# Redesigning a nanobody against a VapC toxin

The target was a type II toxin-antitoxin system VapC family toxin from Bacteroidota.

Target sequence: MNGIDLQAFCDTNIAIYLLSGDEHLAELLQGMDTKLSFITELELLSKPNITPGETVKTKAFINQCTVVDISPAIKKKVIEIRLKMKIKLPDAIIAASAITLGLPIITADKQFEKIPGLSAIIVNR

Starting nanobody, numbered sequentially along the chain: EVQLQASGGGFVQPGGSLRLSCAASGAIDGVIAMGWFRQAPGKEREFVSAINGKNGGIHYYADSVKGRFTISRDNSKNTVYLQMNSLRAEDTATYYCAWAIWKDLWSDFDYWGQGTQVTVSS

The predicted pose of the binder on its target:
């Protein structure tokens, strides 16, 4: 079997911690193919009072990741999740994307452990 | 330690062209973006252009310079260039090169050059 890059989603808060210089998370994610939902991309770039310099640096970080857009399969999974549990729409989109691609999510939020079909890697902050 | 040297400024007529250079004196680990800011007298410093530190094919431009300015880099020389075409009086400013590293992404750029003057006058 040829070598395969490790792939995982990060939720928005993990991405924020990386953007703020968290060395432990940077070390953990080194060498990984990091996936972001489009919803995370939107949340990072729409930070209140973001400066042009911050925007460029944030875009550069996002460009090192793979951004996963919405799809019909992801929409269906979002609906399934939210019919079964109380979860905010942005979080449901991220979870649905990870489930649809068969990838784990790296998060500090234990709610993701409760989502059927999702592998969650819980990190402590 | 590592210093950024900006050069290539000068006086030019409206509609003219200039090419700015920014060279780093040594290696900087973890560079995520390299680019240019400018400041006219009495105004705040504003973003002009940047190039992605890892994928040099990805470029960023302020709306005011899109289509007129082109950023590029020389991978072998730690050098970033700004080709400025169709120059206008409002482009008159001191141009500063700046580099950003991986850490503290929601902060200002981390390394700054001394600047080079560009004056566009009729």
């Amino acid at each position: 079997m040829n070598g395969i890059d490790l792939q995982a989603f990060c939720d928005t808060n993990i991405a924020i911690y990386l953007l703020s210089g968290d060395e432990h998370l940077a070390e953990l994610l080194q060498g990984m193919d990091t996936k972001l939902s489009f919803i995370t991309e939107l949340e990072l770039l729409s930070k209140p009072n973001i400066t042009p310099g911050e925007t460029v640096k944030t875009k550069a970080f996002i460009n090192q990741c793979t951004v996963v857009d919405i799809s019909p399969a992801i929409k269906k999974k979002v609906i399934e999740i939210r019919l079964k549990m109380k979860i905010k729409l942005p979080d449901a989109i991220i979870a649905a994307s990870a489930i649809t691609l068969g990838l784990p999510i790296i998060t500090a939020d234990k709610q993701f452990e409760k989502i059927p079909g999702l592998s969650a890697i819980i990190v402590n902050r | 330690e590592v210093q950024l040297q900006a050069s290539g400024g000068g006086f030019v007529q409206p509609g003219g062209s200039l090419r700015l250079s920014c060279a780093a004196s040594g290696a900087i680990d973890g560079v995520i973006a390299m680019g240019w800011f400018r400041q006219a007298p009495g105004k705040e410093r504003e973003f002009v252009s940047a190039i992605n530190g890892k994928n040099g094919g990805i470029h960023y431009y302020a709306d005011s310079v899109k289509g007129r300015f082109t950023i590029s880099r020389d991978n072998s020389k730690n050098t970033v260039y700004l080709q400025m075409n169709s120059l206008r009086a409002e482009d008159t400013a001191t141009y500063y090169c700046a580099w950003a590293i991986w850490k503290d992404l929601w902060s200002d750029f981390d390394y700054w050059g001394q600047g080079t003057q560009v004056t566009v006058s009729s």

All structures and binding effects described here, however plausible, were computed rather than measured.

## Ile32→Glu

Ile32, in the nanobody's CDR1, rested against the target's Lys57 and Ala60. Changing it to glutamate was predicted to destabilize the complex severely, and no reliable binding pose emerged. A negative charge near a lysine can look attractive, but this spot probably depended on a snug nonpolar fit.

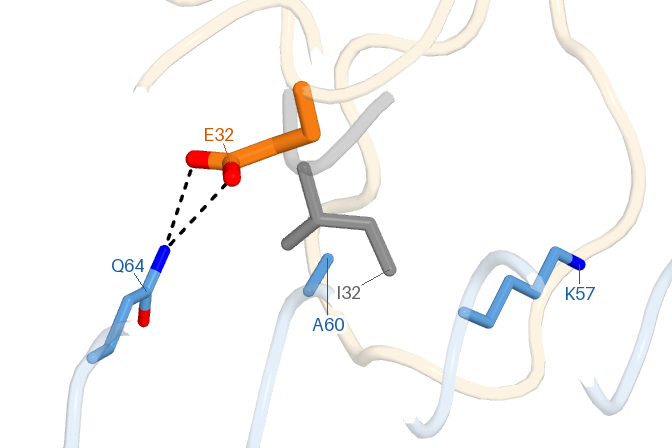
Ile32→Glu near the target's Lys57, Ala60 and Gln64, with the old side chain gray, the new one orange and target residues blue. In every panel, a dashed line is a polar contact in that particular model; the description keeps to bonds found in a majority of the models.

## Asn52→Ser

In CDR2, Asn52 only grazed the target's Ala60 and Asn63. The serine design was about level with the parent by the score and was not kept. Ser52 still brushed Ala60, while the nanobody's Lys54 lost contact with the target's Gln64. Exchanging small polar residues at this edge apparently mattered little.

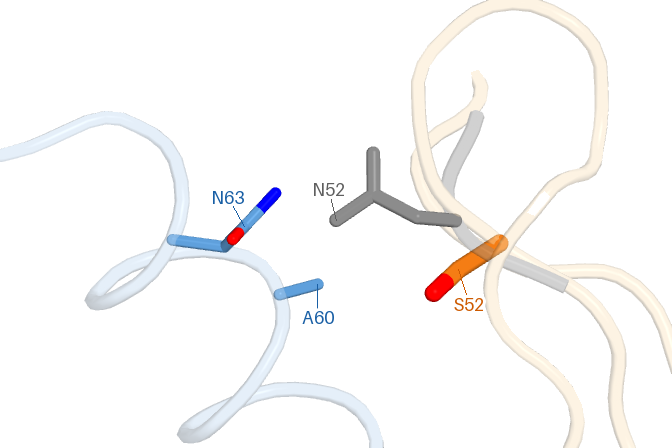
Asn52→Ser beside the target's Ala60 and Asn63.

## Ser107→Gly

Ser107, in CDR3, hydrogen-bonded to the target's Lys57 through both backbone and side chain. With glycine there, the design was inferior by the score, and its placement on the target was uncertain. Losing the hydroxyl removed a partner for Lys57, and glycine's flexibility may also have loosened the loop.

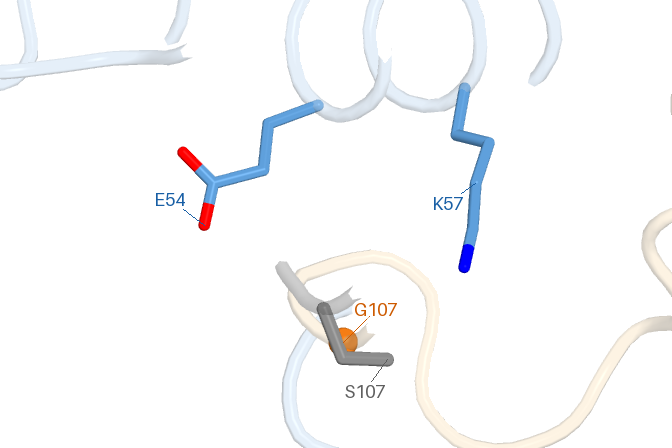
Ser107→Gly with the target's Glu54 and Lys57.

## Ile101→Pro

Ile101 of CDR3 made only glancing contact with the target's Lys57. Proline was predicted to destabilize the complex greatly, leaving no dependable pose. So light a contact hardly explained the loss. Proline restricts the backbone and lacks an amide hydrogen, so it may have distorted CDR3.

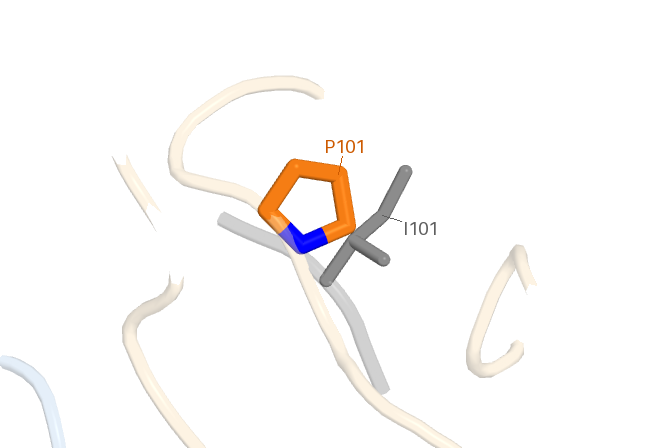
A close-up of Ile101→Pro.

## Leu105→His/Trp106→Phe

In CDR3, Leu105 lay against the target's Leu19, Lys57 and Phe61 and shared a backbone hydrogen bond with Leu19. Trp106 contacted Ile16, Leu19, Leu44, Lys47 and Glu54 and hydrogen-bonded to Thr58.

The double change was far inferior by the score, with no convincing pose. Histidine brought polarity to a largely hydrophobic patch, while phenylalanine was smaller than tryptophan and lacked its hydrogen-bond donor. Either could have been responsible.

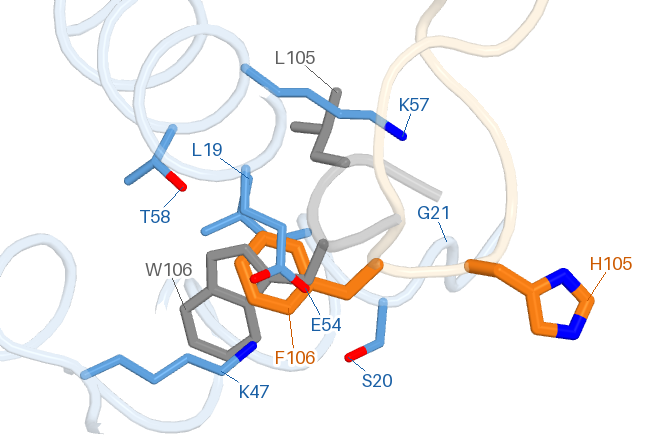
Leu105→His/Trp106→Phe among target residues including Leu19, Lys47, Lys57 and Thr58.

## Trp102→Leu/Leu105→Tyr

Trp102, also in CDR3, touched the target's Ala26 and Phe61, and Leu105 sat against Leu19, Lys57 and Phe61. Together, these changes were predicted to stabilize the complex, and the design became the parent.

The loop's contacts were rearranged. Leu102 met Leu19 and Phe61. Tyr105 reached Ile16, Leu19, Leu44 and Lys47 and hydrogen-bonded to the backbone of Leu44, taking over much of the site held by Trp106, which retained only Lys47. The nanobody's Phe37 and Asp108 also gained contact with the target's Gly53, and the Ile101 backbone bonded to Lys57. Tyrosine plausibly suited a hydrophobic patch with a polar backbone group within reach, though the benefit could not be assigned to either change alone.

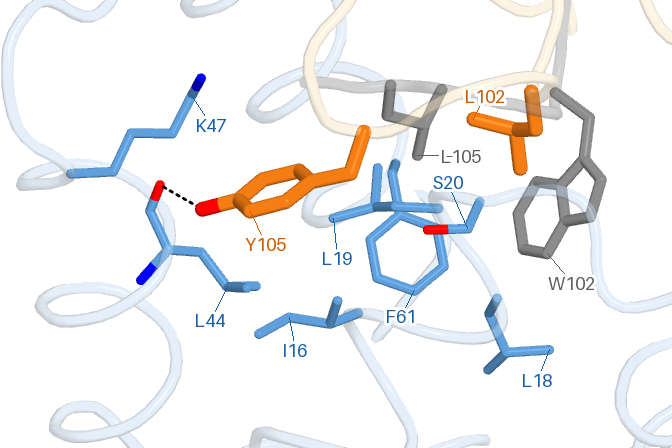
Trp102→Leu/Leu105→Tyr, with the old binder overlaid on the new pose, near target residues including Ile16, Leu19, Leu44 and Phe61.

## Leu102→Trp/Trp106→Phe

In the new parent, Leu102 contacted the target's Leu19 and Phe61, and Trp106 leaned on Lys47. This pair of changes was predicted to destabilize the complex sharply, and no trustworthy pose was found. Tryptophan had been accommodated at 102 originally but might not have fitted the rearranged loop. Alternatively, Trp106 may have supported the loop's shape. Phe106 had now appeared in two poorly scoring designs, but never alone.

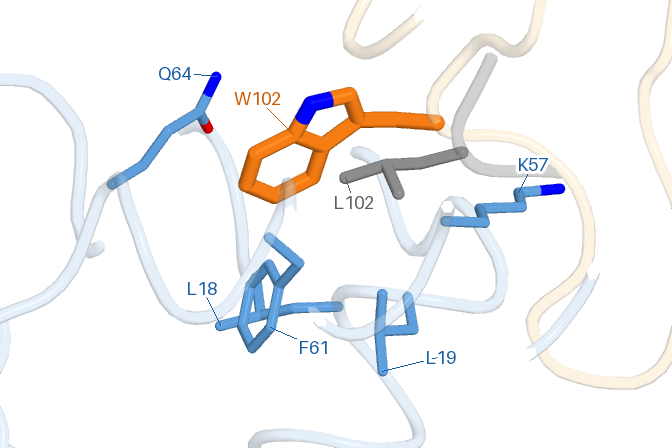
The Leu102→Trp change near target residues including Leu19, Phe61 and Gln64.

## Leu102→Tyr

Here Leu102, still against the target's Leu19 and Phe61, was the only residue changed. Tyrosine proved superior by the score and was carried forward.

It preserved both contacts and added a hydrogen bond to the target's Gln64. Asn52 and the Ile32 backbone also bonded to Gln64, and Lys103 formed a backbone-to-backbone bond with Leu19. In exchange, Phe47 left the target's Pro52 and Ile101 lost its bond to Lys57. The ring probably covered the hydrophobic surface while the hydroxyl reached its polar rim, which leucine could not do.

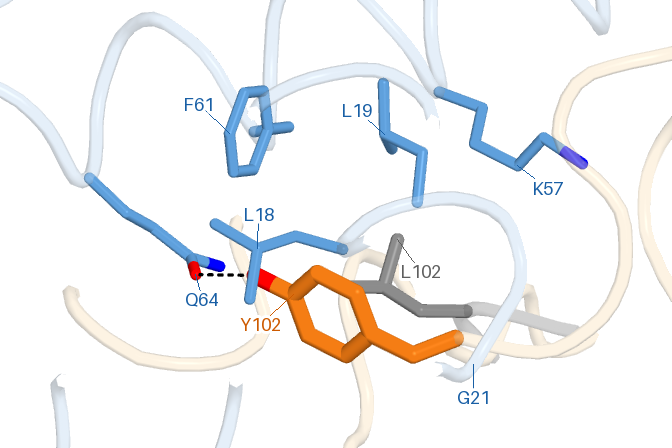
Leu102→Tyr with target residues including Leu19, Phe61 and Gln64.

## Ala33→Lys

Ala33 in CDR1 lay just within reach of the target's Ala60. Lysine made the design far inferior by the score, without a credible pose. There was probably little room for a long side chain, and its positive charge may have come too near the target's Lys57.

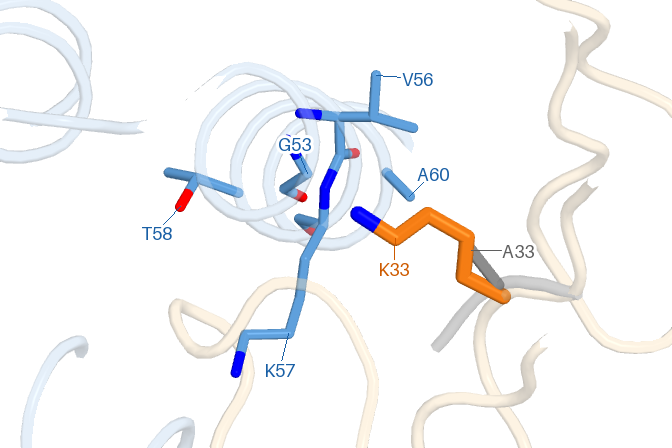
Ala33→Lys, overlaid on the parent's pose, near target residues including Val56, Lys57 and Ala60.

## Tyr105→His

Tyr105 nestled among the target's Ile16, Leu19, Leu44 and Lys47, bonding to the Leu44 backbone and, through its own backbone, to Lys47. A large destabilization of the complex was predicted for histidine, and the pose became unreliable. Leucine and tyrosine had both been accommodated here, suggesting that hydrophobic bulk mattered more than simply having a ring. Histidine was also probably too short to reach the Leu44 backbone.

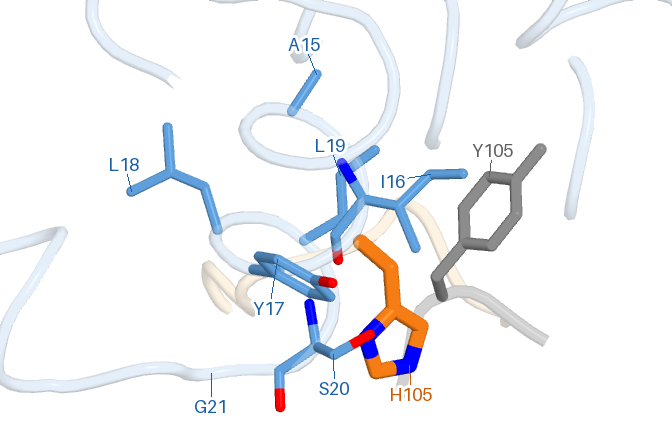
Tyr105→His, overlaid on the parent's pose, beside target residues including Ile16, Leu19 and Ser20.

## Ser107→Leu/Asp108→Ser

The backbones of CDR3's Ser107 and Asp108 both hydrogen-bonded to the target's Lys57. Asp108 also touched Gly53 and bonded to Thr51. By the score, this design was much inferior to the parent, and it had no well-defined pose. Leucine may have crowded the turn around Lys57, or serine may have failed to replace aspartate's charge and reach. The two effects could not be separated.

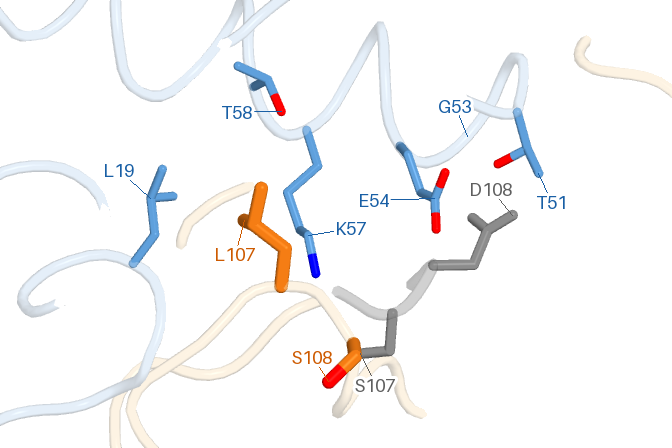
Ser107→Leu/Asp108→Ser, overlaid on the parent's pose, with target residues including Thr51, Gly53 and Lys57.

## Ile32→Tyr

By now, Ile32 contacted the target's Lys57, Ala60 and Phe61, and its backbone bonded to Gln64. Tyrosine was predicted to destabilize the complex strongly, and the binder could not be placed reliably. Taken with the glutamate result, this suggested a confined site suited to a compact, nonpolar side chain.

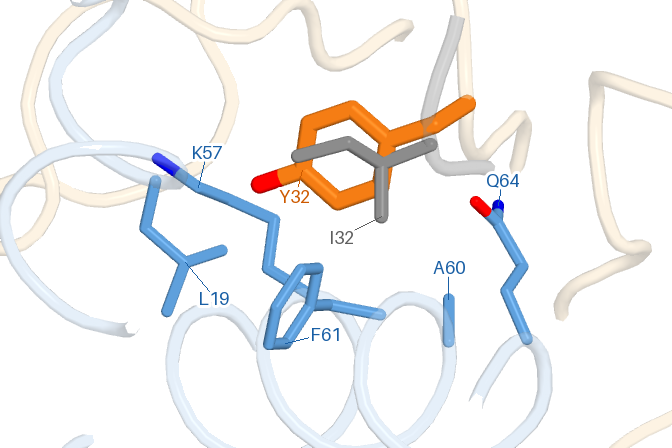
Ile32→Tyr among target residues including Lys57, Ala60, Phe61 and Gln64.

## Gly53→Tyr

The nanobody's own Gly53, in CDR2, skimmed the target's Gln64. Changing it to tyrosine was predicted to stabilize the complex, making this design the parent.

Tyr53 itself formed no consistent contact with the target. The Tyr105 backbone gained a hydrogen bond to the target's Ser20, while Ile32 and Asn52 lost theirs to Gln64. These contacts did not readily explain the gain, which may have come indirectly through the shape of the loops.

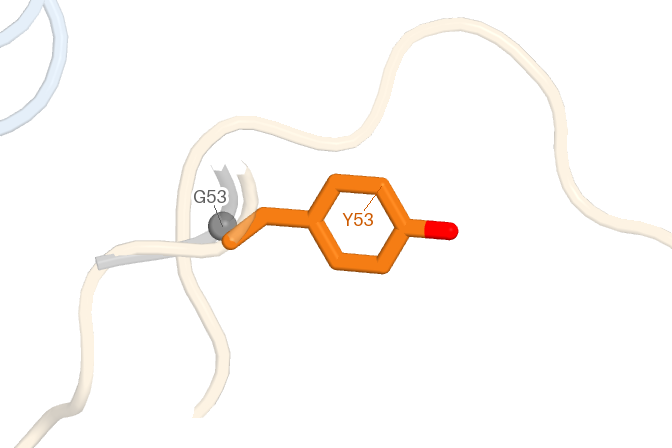
A close-up of the nanobody's Gly53→Tyr change.

## Asp108→Glu/Phe109→Asn

Asp108 engaged the target's Thr51, Gly53 and Lys57, while its CDR3 neighbor Phe109 covered Gly53, Val56 and Lys57. The resulting design was far inferior by the score and lacked a dependable pose. Asparagine removed a broad nonpolar face, and glutamate's extra length may have misaligned the bond to Thr51. Neither could be singled out.

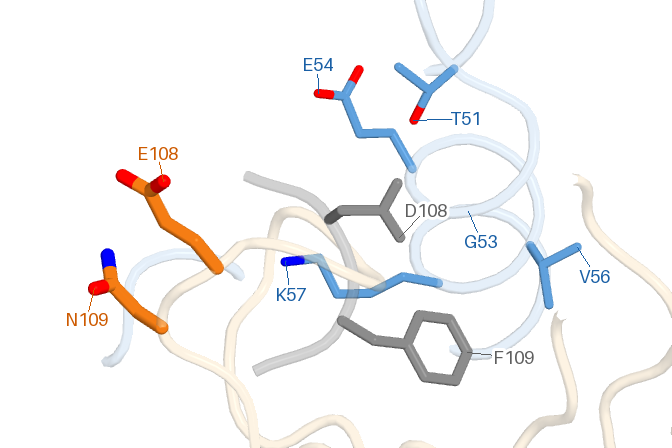
Asp108→Glu/Phe109→Asn, overlaid on the parent's pose, with target residues including Thr51, Gly53, Val56 and Lys57.

## Phe109→Glu

This design changed only Phe109, which lay across the target's Gly53, Val56 and Lys57. Glutamate was predicted to destabilize the complex heavily, with no reliable pose. As at position 32, an acid near Lys57 did not help. The ring probably fitted against the exposed helix and the lysine's hydrocarbon stem, where burying a charge would be costly.

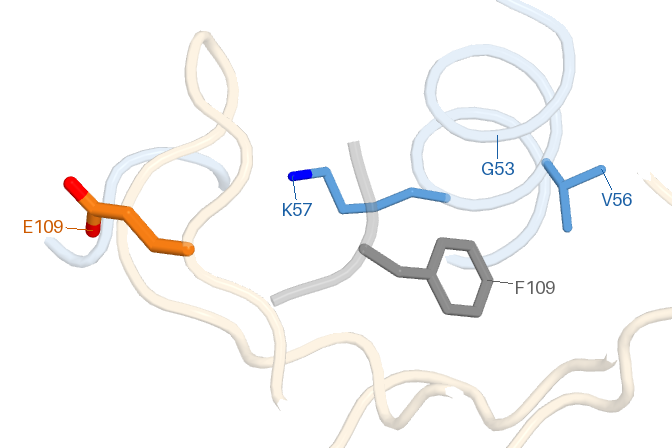
Phe109→Glu, overlaid on the parent's pose, beside the target's Gly53, Val56 and Lys57.

## Ile101→Thr

Ile101 lightly brushed the target's Leu19 and Lys57. The threonine design came out inferior by the score. Its backbone bonded to Lys57 and Asp108 gained contact with the target's Glu54, but Asp108 lost its backbone bond to Lys57 and Phe109 lost contact with that lysine. Together with the proline result, this suggested that isoleucine helped hold CDR3 in shape.

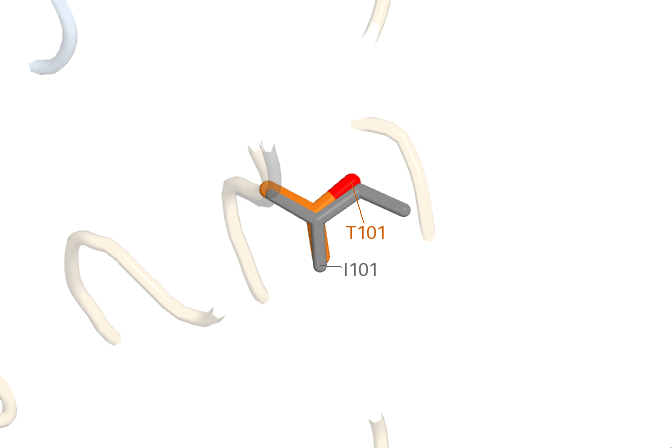
A close-up of Ile101→Thr.

## What this target wants from a binder

The best design carried Gly53→Tyr/Trp102→Tyr/Leu105→Tyr. It was far superior to the starting nanobody by the score, and its interface was predicted with confidence.

Final sequence: EVQLQASGGGFVQPGGSLRLSCAASGAIDGVIAMGWFRQAPGKEREFVSAINYKNGGIHYYADSVKGRFTISRDNSKNTVYLQMNSLRAEDTATYYCAWAIYKDYWSDFDYWGQGTQVTVSS

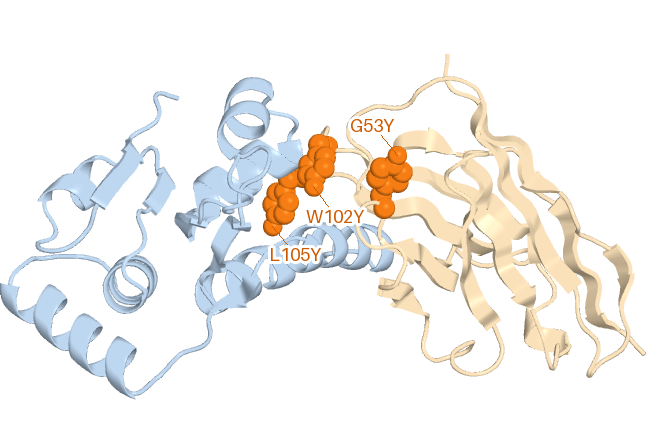
The final complex, with the target pale blue, the binder pale orange and the side chains that differ from the start as orange spheres.

The predictions favored tyrosines where hydrophobic surface met a hydrogen-bond partner. The binder's Tyr105 covered the target's Ile16, Leu19 and Leu44 and bonded to the Leu44 backbone, while Tyr102 covered Leu19 and Phe61 and reached Gln64. Tyr53 was also favored, for unclear reasons.

The target's Lys57 was the other focal point. The models favored flanking it with compact, nonpolar Ile32 and aromatic Phe109, with hydrogen bonds from the backbones of Asp104, Ser107 and Asp108 and from the Ser107 side chain. Framework residues Phe37, Phe47 and Tyr60 extended the contact along the same target helix, though they were never varied.

The predictions also favored keeping Ala33 small and Ile101 in place. They argued against acids at 32 or 109, tyrosine at 32, lysine at 33, histidine at 105 and glycine at 107. Retaining Trp106 and Asp108 looked prudent too, although they were only ever changed alongside other residues.